User: The target is a CENP-V/GFA domain-containing protein from Dothideomycetes.

Target sequence: MATNKTSQRYQASCHCQLIRYTVTLSPPLHDPESWVVECNCSICARNGYLNVYVQNECIQFDNVDLNSNLVEKYRFGKERVQHYFCSRCGSSLMAESIEPGFYEGVKALNVRMFQGVDVRTLQRREVDGRSL

Starting minibinder: HHHHHHHHGQSEEEEEEEEEIEERAEKMDEVFRIIQKMMQEDPDGIDPDEVLRIAKAYGMTEQEIMMVMFVMMQILEDADDSD

Backbone model:
């Protein structure tokens, strides 16, 4: 009997450790029902995003949050999405929708920042956004 | 459909799991095709409530809905930039 009552906390950070946060996922990443998204849109392909999507409440920042000067922000196109990366080491951390009225309070988290996770073992769902 | 094929001693549970995985993938692909058509017909007038309604009608989980909504925004973002 598989029960999916558990959650798991993941420690996450940029490479230089300047920006550190904890992510709670239910189910955990290695659960058979869990998957990460690999999208081929230009920003995702260039930064190597492997995304999970969570509500804001699943993320807890240590001493530095996304409003800090230590976190760089990037937008392009019609500025529907804001991308966050470390100002020192350039690690791509996460993104969020800034389009008014569109499913607010959700972030796309790059699981490559998660400590102790071998991304080669994760189930992936490939999304061909360029063909859509 | 015949449910039982002999491949390397597969159990009935394994066959049911494989069918469920394939069905979820097909639902996801169909939802994305619908969104693509909506974007081709009116890229500036996509209604997020309509996309949400479609995703729920296909039985997508909350996690799948978050992914669909976010990826749609990323596709629109990328399309704007390629011009």

Expert: All structures and binding outcomes here are predictions, with no measurements behind them.

User: What do R24->Y and D44->Q do to the starting binder?

Expert: The modelled interaction gets weaker. R24 and D44 form salt bridges with target E33 and K78. Y24 instead rests against target W35 and R125, while Q44 only grazes K78. The new packing probably cannot repay two lost charge pairs.

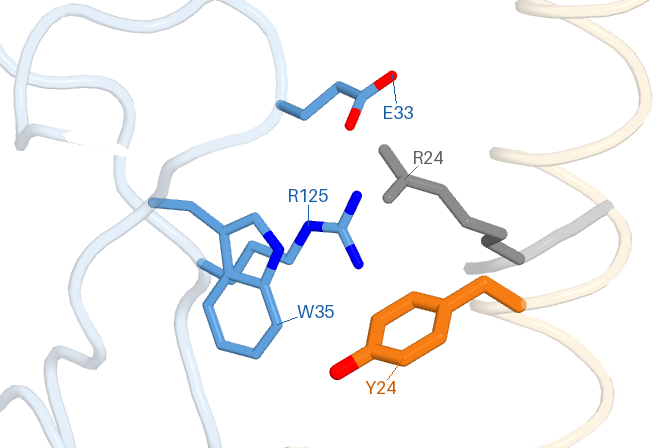
R24->Y near target E33, W35 and R125, with the old side chain gray, the new one orange and target residues blue. The close-ups each come from a single predicted structure, whose polar contacts are dashed; only those that persist from model to model count as bonds in the text.

User: What about E77->M with D81->W?

Expert: They are predicted to be deleterious. Both positions still touch target F76, but methionine loses E77's hydrogen bond to target H83. Binder D80 also loses its bonds to target K78 and R80, so weaker polar anchoring may be responsible.

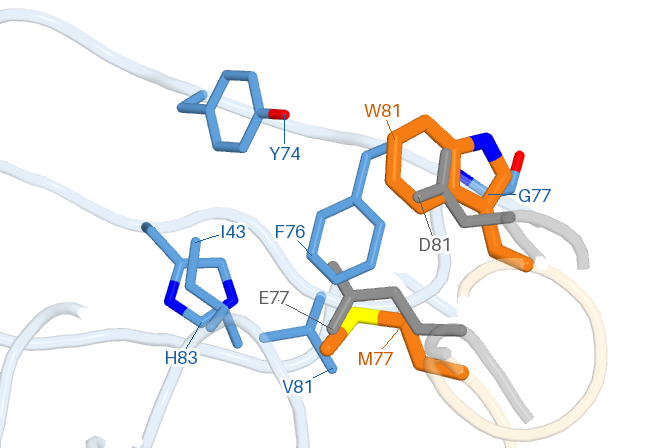
E77->M and D81->W beside target F76, V81 and H83.

User: And D78->Q with D80->L?

Expert: Predicted binding weakens. D78 hydrogen-bonds to target S42 and pairs with R130, while D80 bonds to the target's K78 backbone and R80. Their uncharged replacements only pack there, suggesting that this basic patch prefers carboxylates.

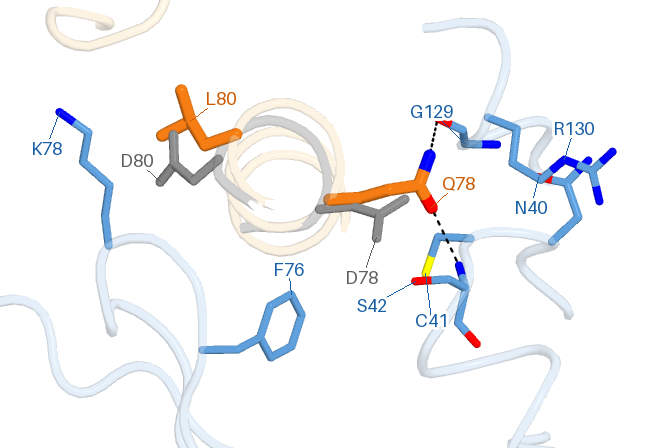
D78->Q and D80->L among target C41, S42, K78 and R130.

User: How does Q74->N with D78->S fare?

Expert: This variant is predicted to be deleterious. Position 74 makes only glancing contact either way, but the shorter, neutral S78 loses aspartate's bonds to target S42 and R130, a plausible cost. Binder E77 also exchanges its bond to target H83 for backbone bonds.

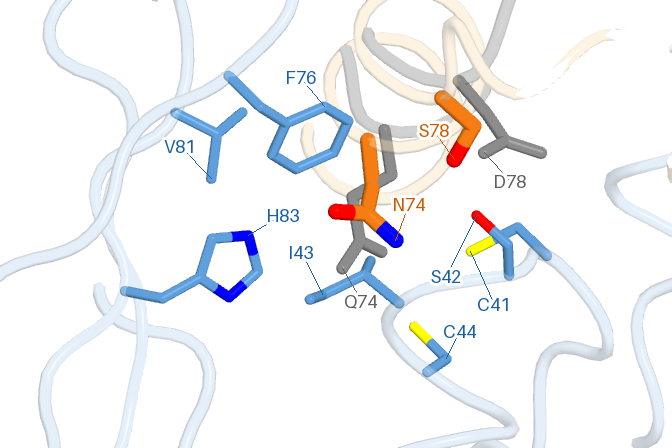
Q74->N and D78->S near target C41, S42, C44 and H83.

User: What happens with F32->L and M66->F?

Expert: The modelled interaction weakens. L32 loses phenylalanine's packing against target V127 and L132. F66 keeps target V106 but trades V54 and Y103 for Q55. Both replacements are hydrophobic, so shape seems to matter too.

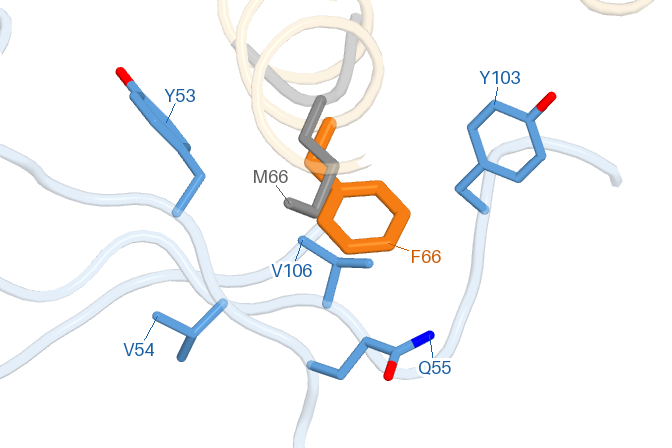
M66->F beside target V54, Q55, Y103 and V106.

User: What about P48->A with F70->E?

Expert: The pair is predicted to be strongly deleterious, and no reliable bound arrangement emerges. In the incumbent, still the starting design, P48 touches target F102 and F70 nestles among target Y53, V81, A95 and A108. Burying a charge there is probably costly, though the proline change may contribute.

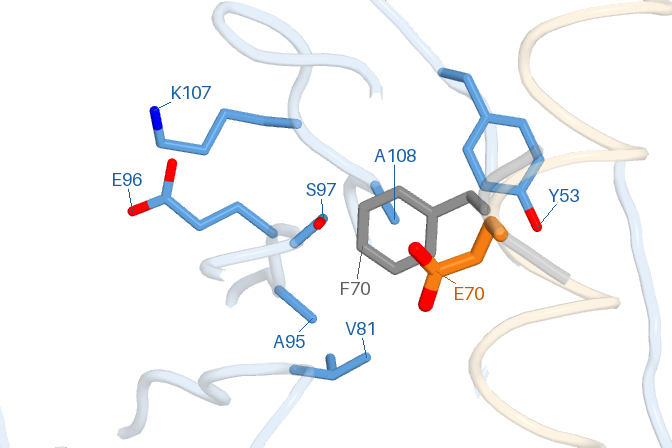
F70->E with target Y53, V81, A95 and A108.

User: And M67->Y with E77->L?

Expert: The modelled interaction gets much weaker, leaving the binder's placement uncertain. M67 ordinarily lies against target W35, V37 and Y53. Tyrosine might crowd that site, and leucine cannot reproduce E77's hydrogen bond to target H83.

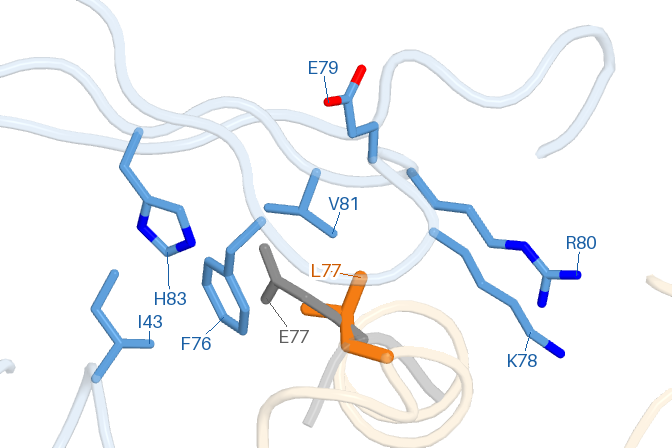
E77->L with target F76, V81 and H83.

User: How about E62->Q and I75->N?

Expert: They are predicted to be deleterious. Position 62 stays marginal to the interface. I75 packs against target G129 and L132, whereas polar N75 keeps only L132, perhaps giving up useful hydrophobic contact. Binder E77's bond to target H83 also disappears.

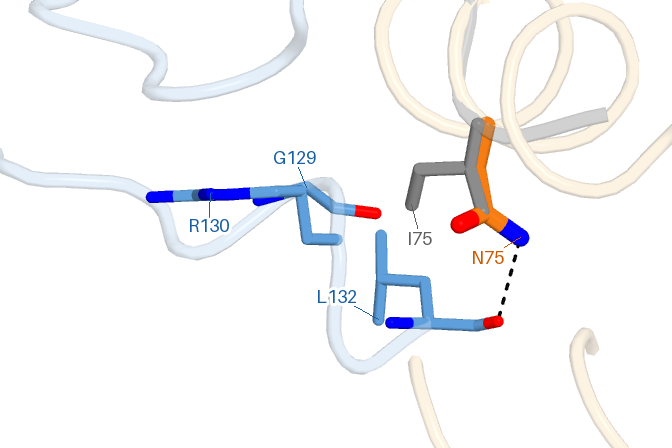
I75->N near target G129, R130 and L132.

User: What comes of F70->I with E77->R?

Expert: Predicted binding is far weaker, with no dependable structure for the complex. Isoleucine may underfill F70's pocket, while arginine reverses the charge facing target H83, near target R80. Either change could be responsible.

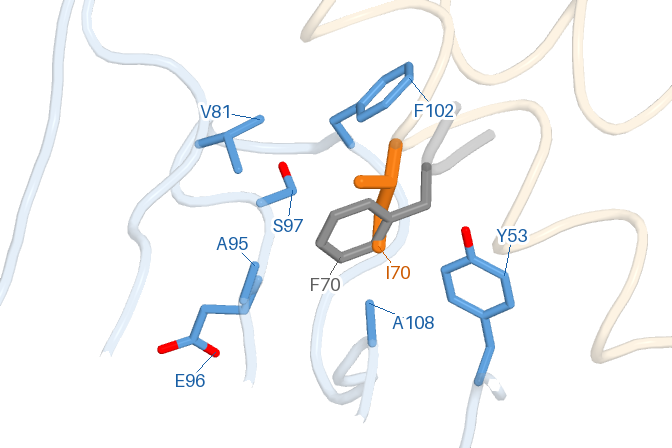
F70->I with target Y53, V81, A95 and A108.

User: And I46->F with E62->W?

Expert: The modelled interaction gets weaker. Both positions previously just brush the target; now F46, in a loop, packs against target F102, and W62 against target Q55 and V106. However, binder M66, F70 and M72 each lose packing, so added bulk may disturb the existing fit.

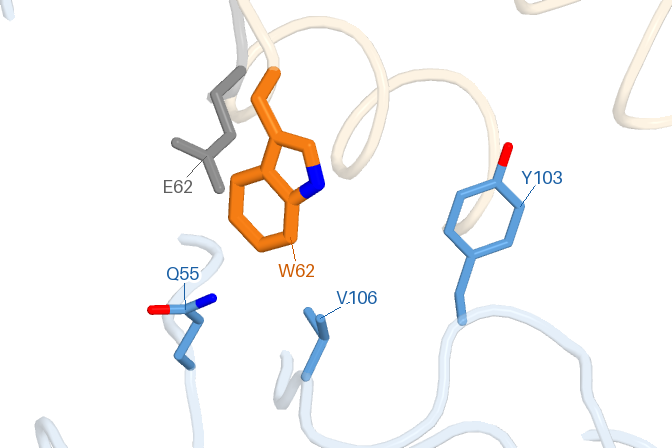
E62->W beside target Q55, Y103 and V106.

User: What about Q36->I with M73->V?

Expert: The modelled interaction gets stronger, making this variant the incumbent. In the third helix, V73 retains methionine's contacts with target R80 and F102 and swaps E99 for V81. In the first, position 36 shifts from target L132 to S131, while binder Q40 and A79 pick up L132. Compact valine may let the helix settle better, but neither change is tested alone.

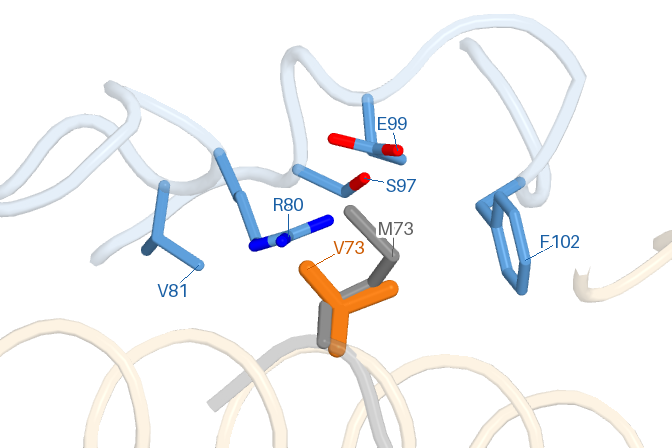
M73->V among target R80, V81, E99 and F102.

User: How do E17->Y and M67->E fare?

Expert: They are predicted to be beneficial and join the incumbent. E67 keeps methionine's packing against target V37 and Y53, hydrogen-bonds to W35 and forms a salt bridge with R125. Glutamate seems suited to this hydrophobic patch with polar partners at its edge. Y17 may also help, reaching target P32 and E33 where E17 has no lasting contact.

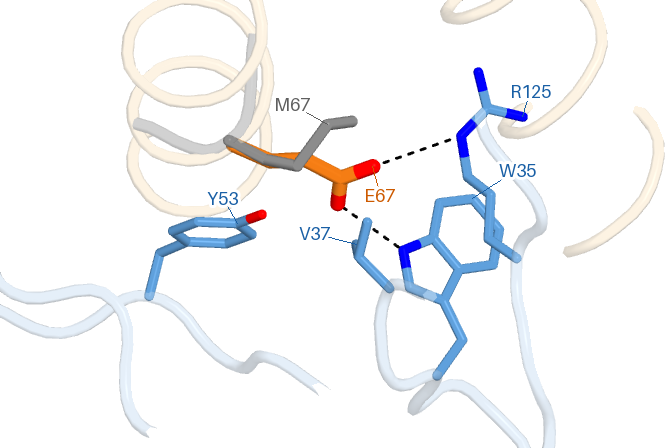
M67->E among target W35, V37, Y53 and R125.

User: What about E77->D with D78->V?

Expert: Predicted binding falls below the new incumbent's. The shorter D77 leaves target F76, V81 and H83 for the backbone of target K78 through R80. V78 touches target F76 but loses the hydrogen bonds to S42. The new contacts apparently do not compensate.

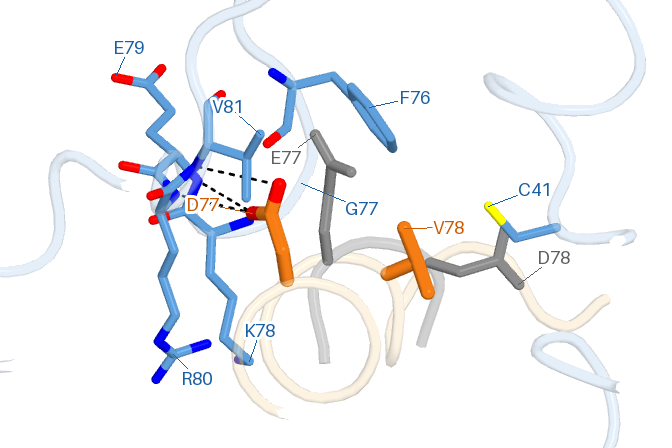
E77->D and D78->V near target F76, K78, E79 and R80.

User: And E77->D with Q74->H?

Expert: This pairing is also predicted to be deleterious. H74 packs against target C44 and V81, losing the hydrogen bond that the incumbent's Q74 makes to target Y53. D77 gains a salt bridge with target R80 but again loses H83, suggesting that reach matters as well as charge.

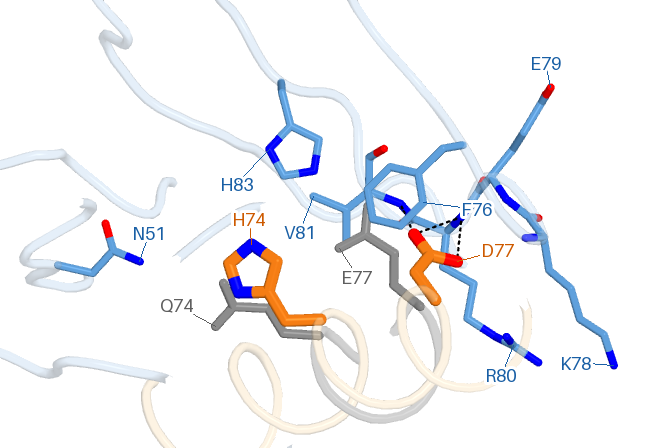
E77->D and Q74->H near target F76, R80, V81 and H83.

User: What do E67->W and L76->Y do?

Expert: The modelled interaction becomes much weaker. Position 76 touches target R80 either way. W67 packs broadly but loses glutamate's hydrogen bond to target W35 and salt bridge with R125, and binder R24 loses its hold on target E33 and W35. Bulk looks like a poor substitute for those polar bonds.

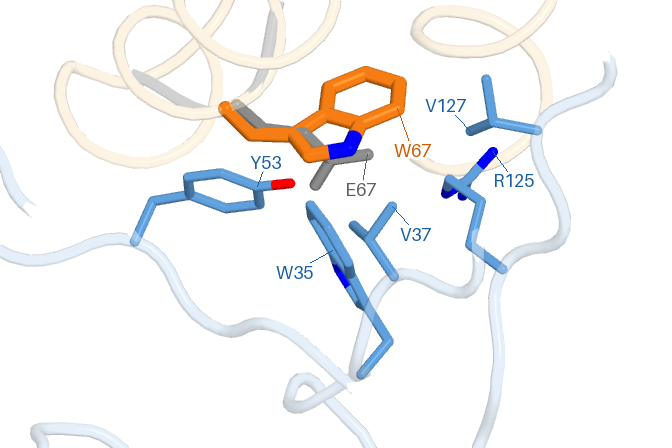
E67->W among target W35, V37, Y53, R125 and V127.

User: And E67->D with I75->L?

Expert: They are predicted to be deleterious. D67 keeps the charge but retains only target Y53, probably being too short to bond with W35 and R125. L75 also loses isoleucine's snug contact with target G129 and L132.

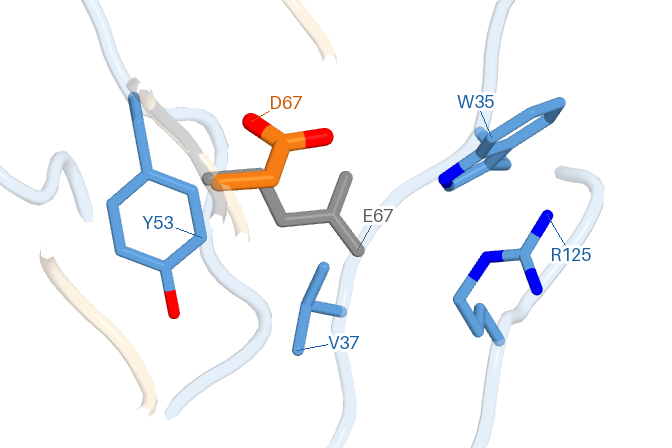
E67->D with target W35, V37, Y53 and R125.

User: Which design is best overall?

Expert: The incumbent carrying E17->Y, Q36->I, M67->E and M73->V, whose modelled interaction is much stronger than the starting design's and whose interface is confidently predicted.

Its sequence: HHHHHHHHGQSEEEEEYEEEIEERAEKMDEVFRIIIKMMQEDPDGIDPDEVLRIAKAYGMTEQEIMEVMFVMVQILEDADDSD

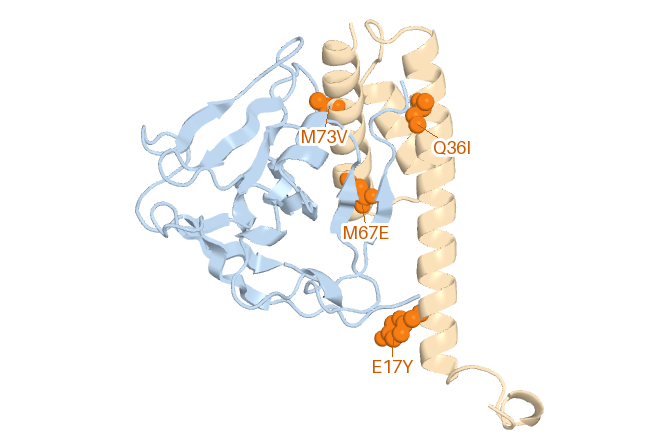
The final complex, with the target pale blue, the binder pale orange and side chains that differ from the start as orange spheres.

User: What does this target want from a binder?

Expert: The predictions favor a third helix that combines fitted hydrophobic packing with well-placed acids, although paired changes leave each position's preference an inference.

For packing, they favor aromatic F70 in the target pocket around Y53, V81 and A95, flexible M66 against target V54 and Y103, compact V73 by target F102, and branched I75 at target L132. On the first helix, Y17 and I36 add contacts at target P32 and S131.

For polar bonds, they favor glutamate's length at binder 67, reaching target W35 and R125, and at binder 77, reaching target H83. Binder D78 holds target S42, while binder D80 and D44 pair with target R80 and K78.

They disfavor shortening those glutamates, neutralizing the acids, replacing F70 with a charged or smaller residue, putting an aromatic at 67, and adding peripheral bulk at the expense of existing contacts.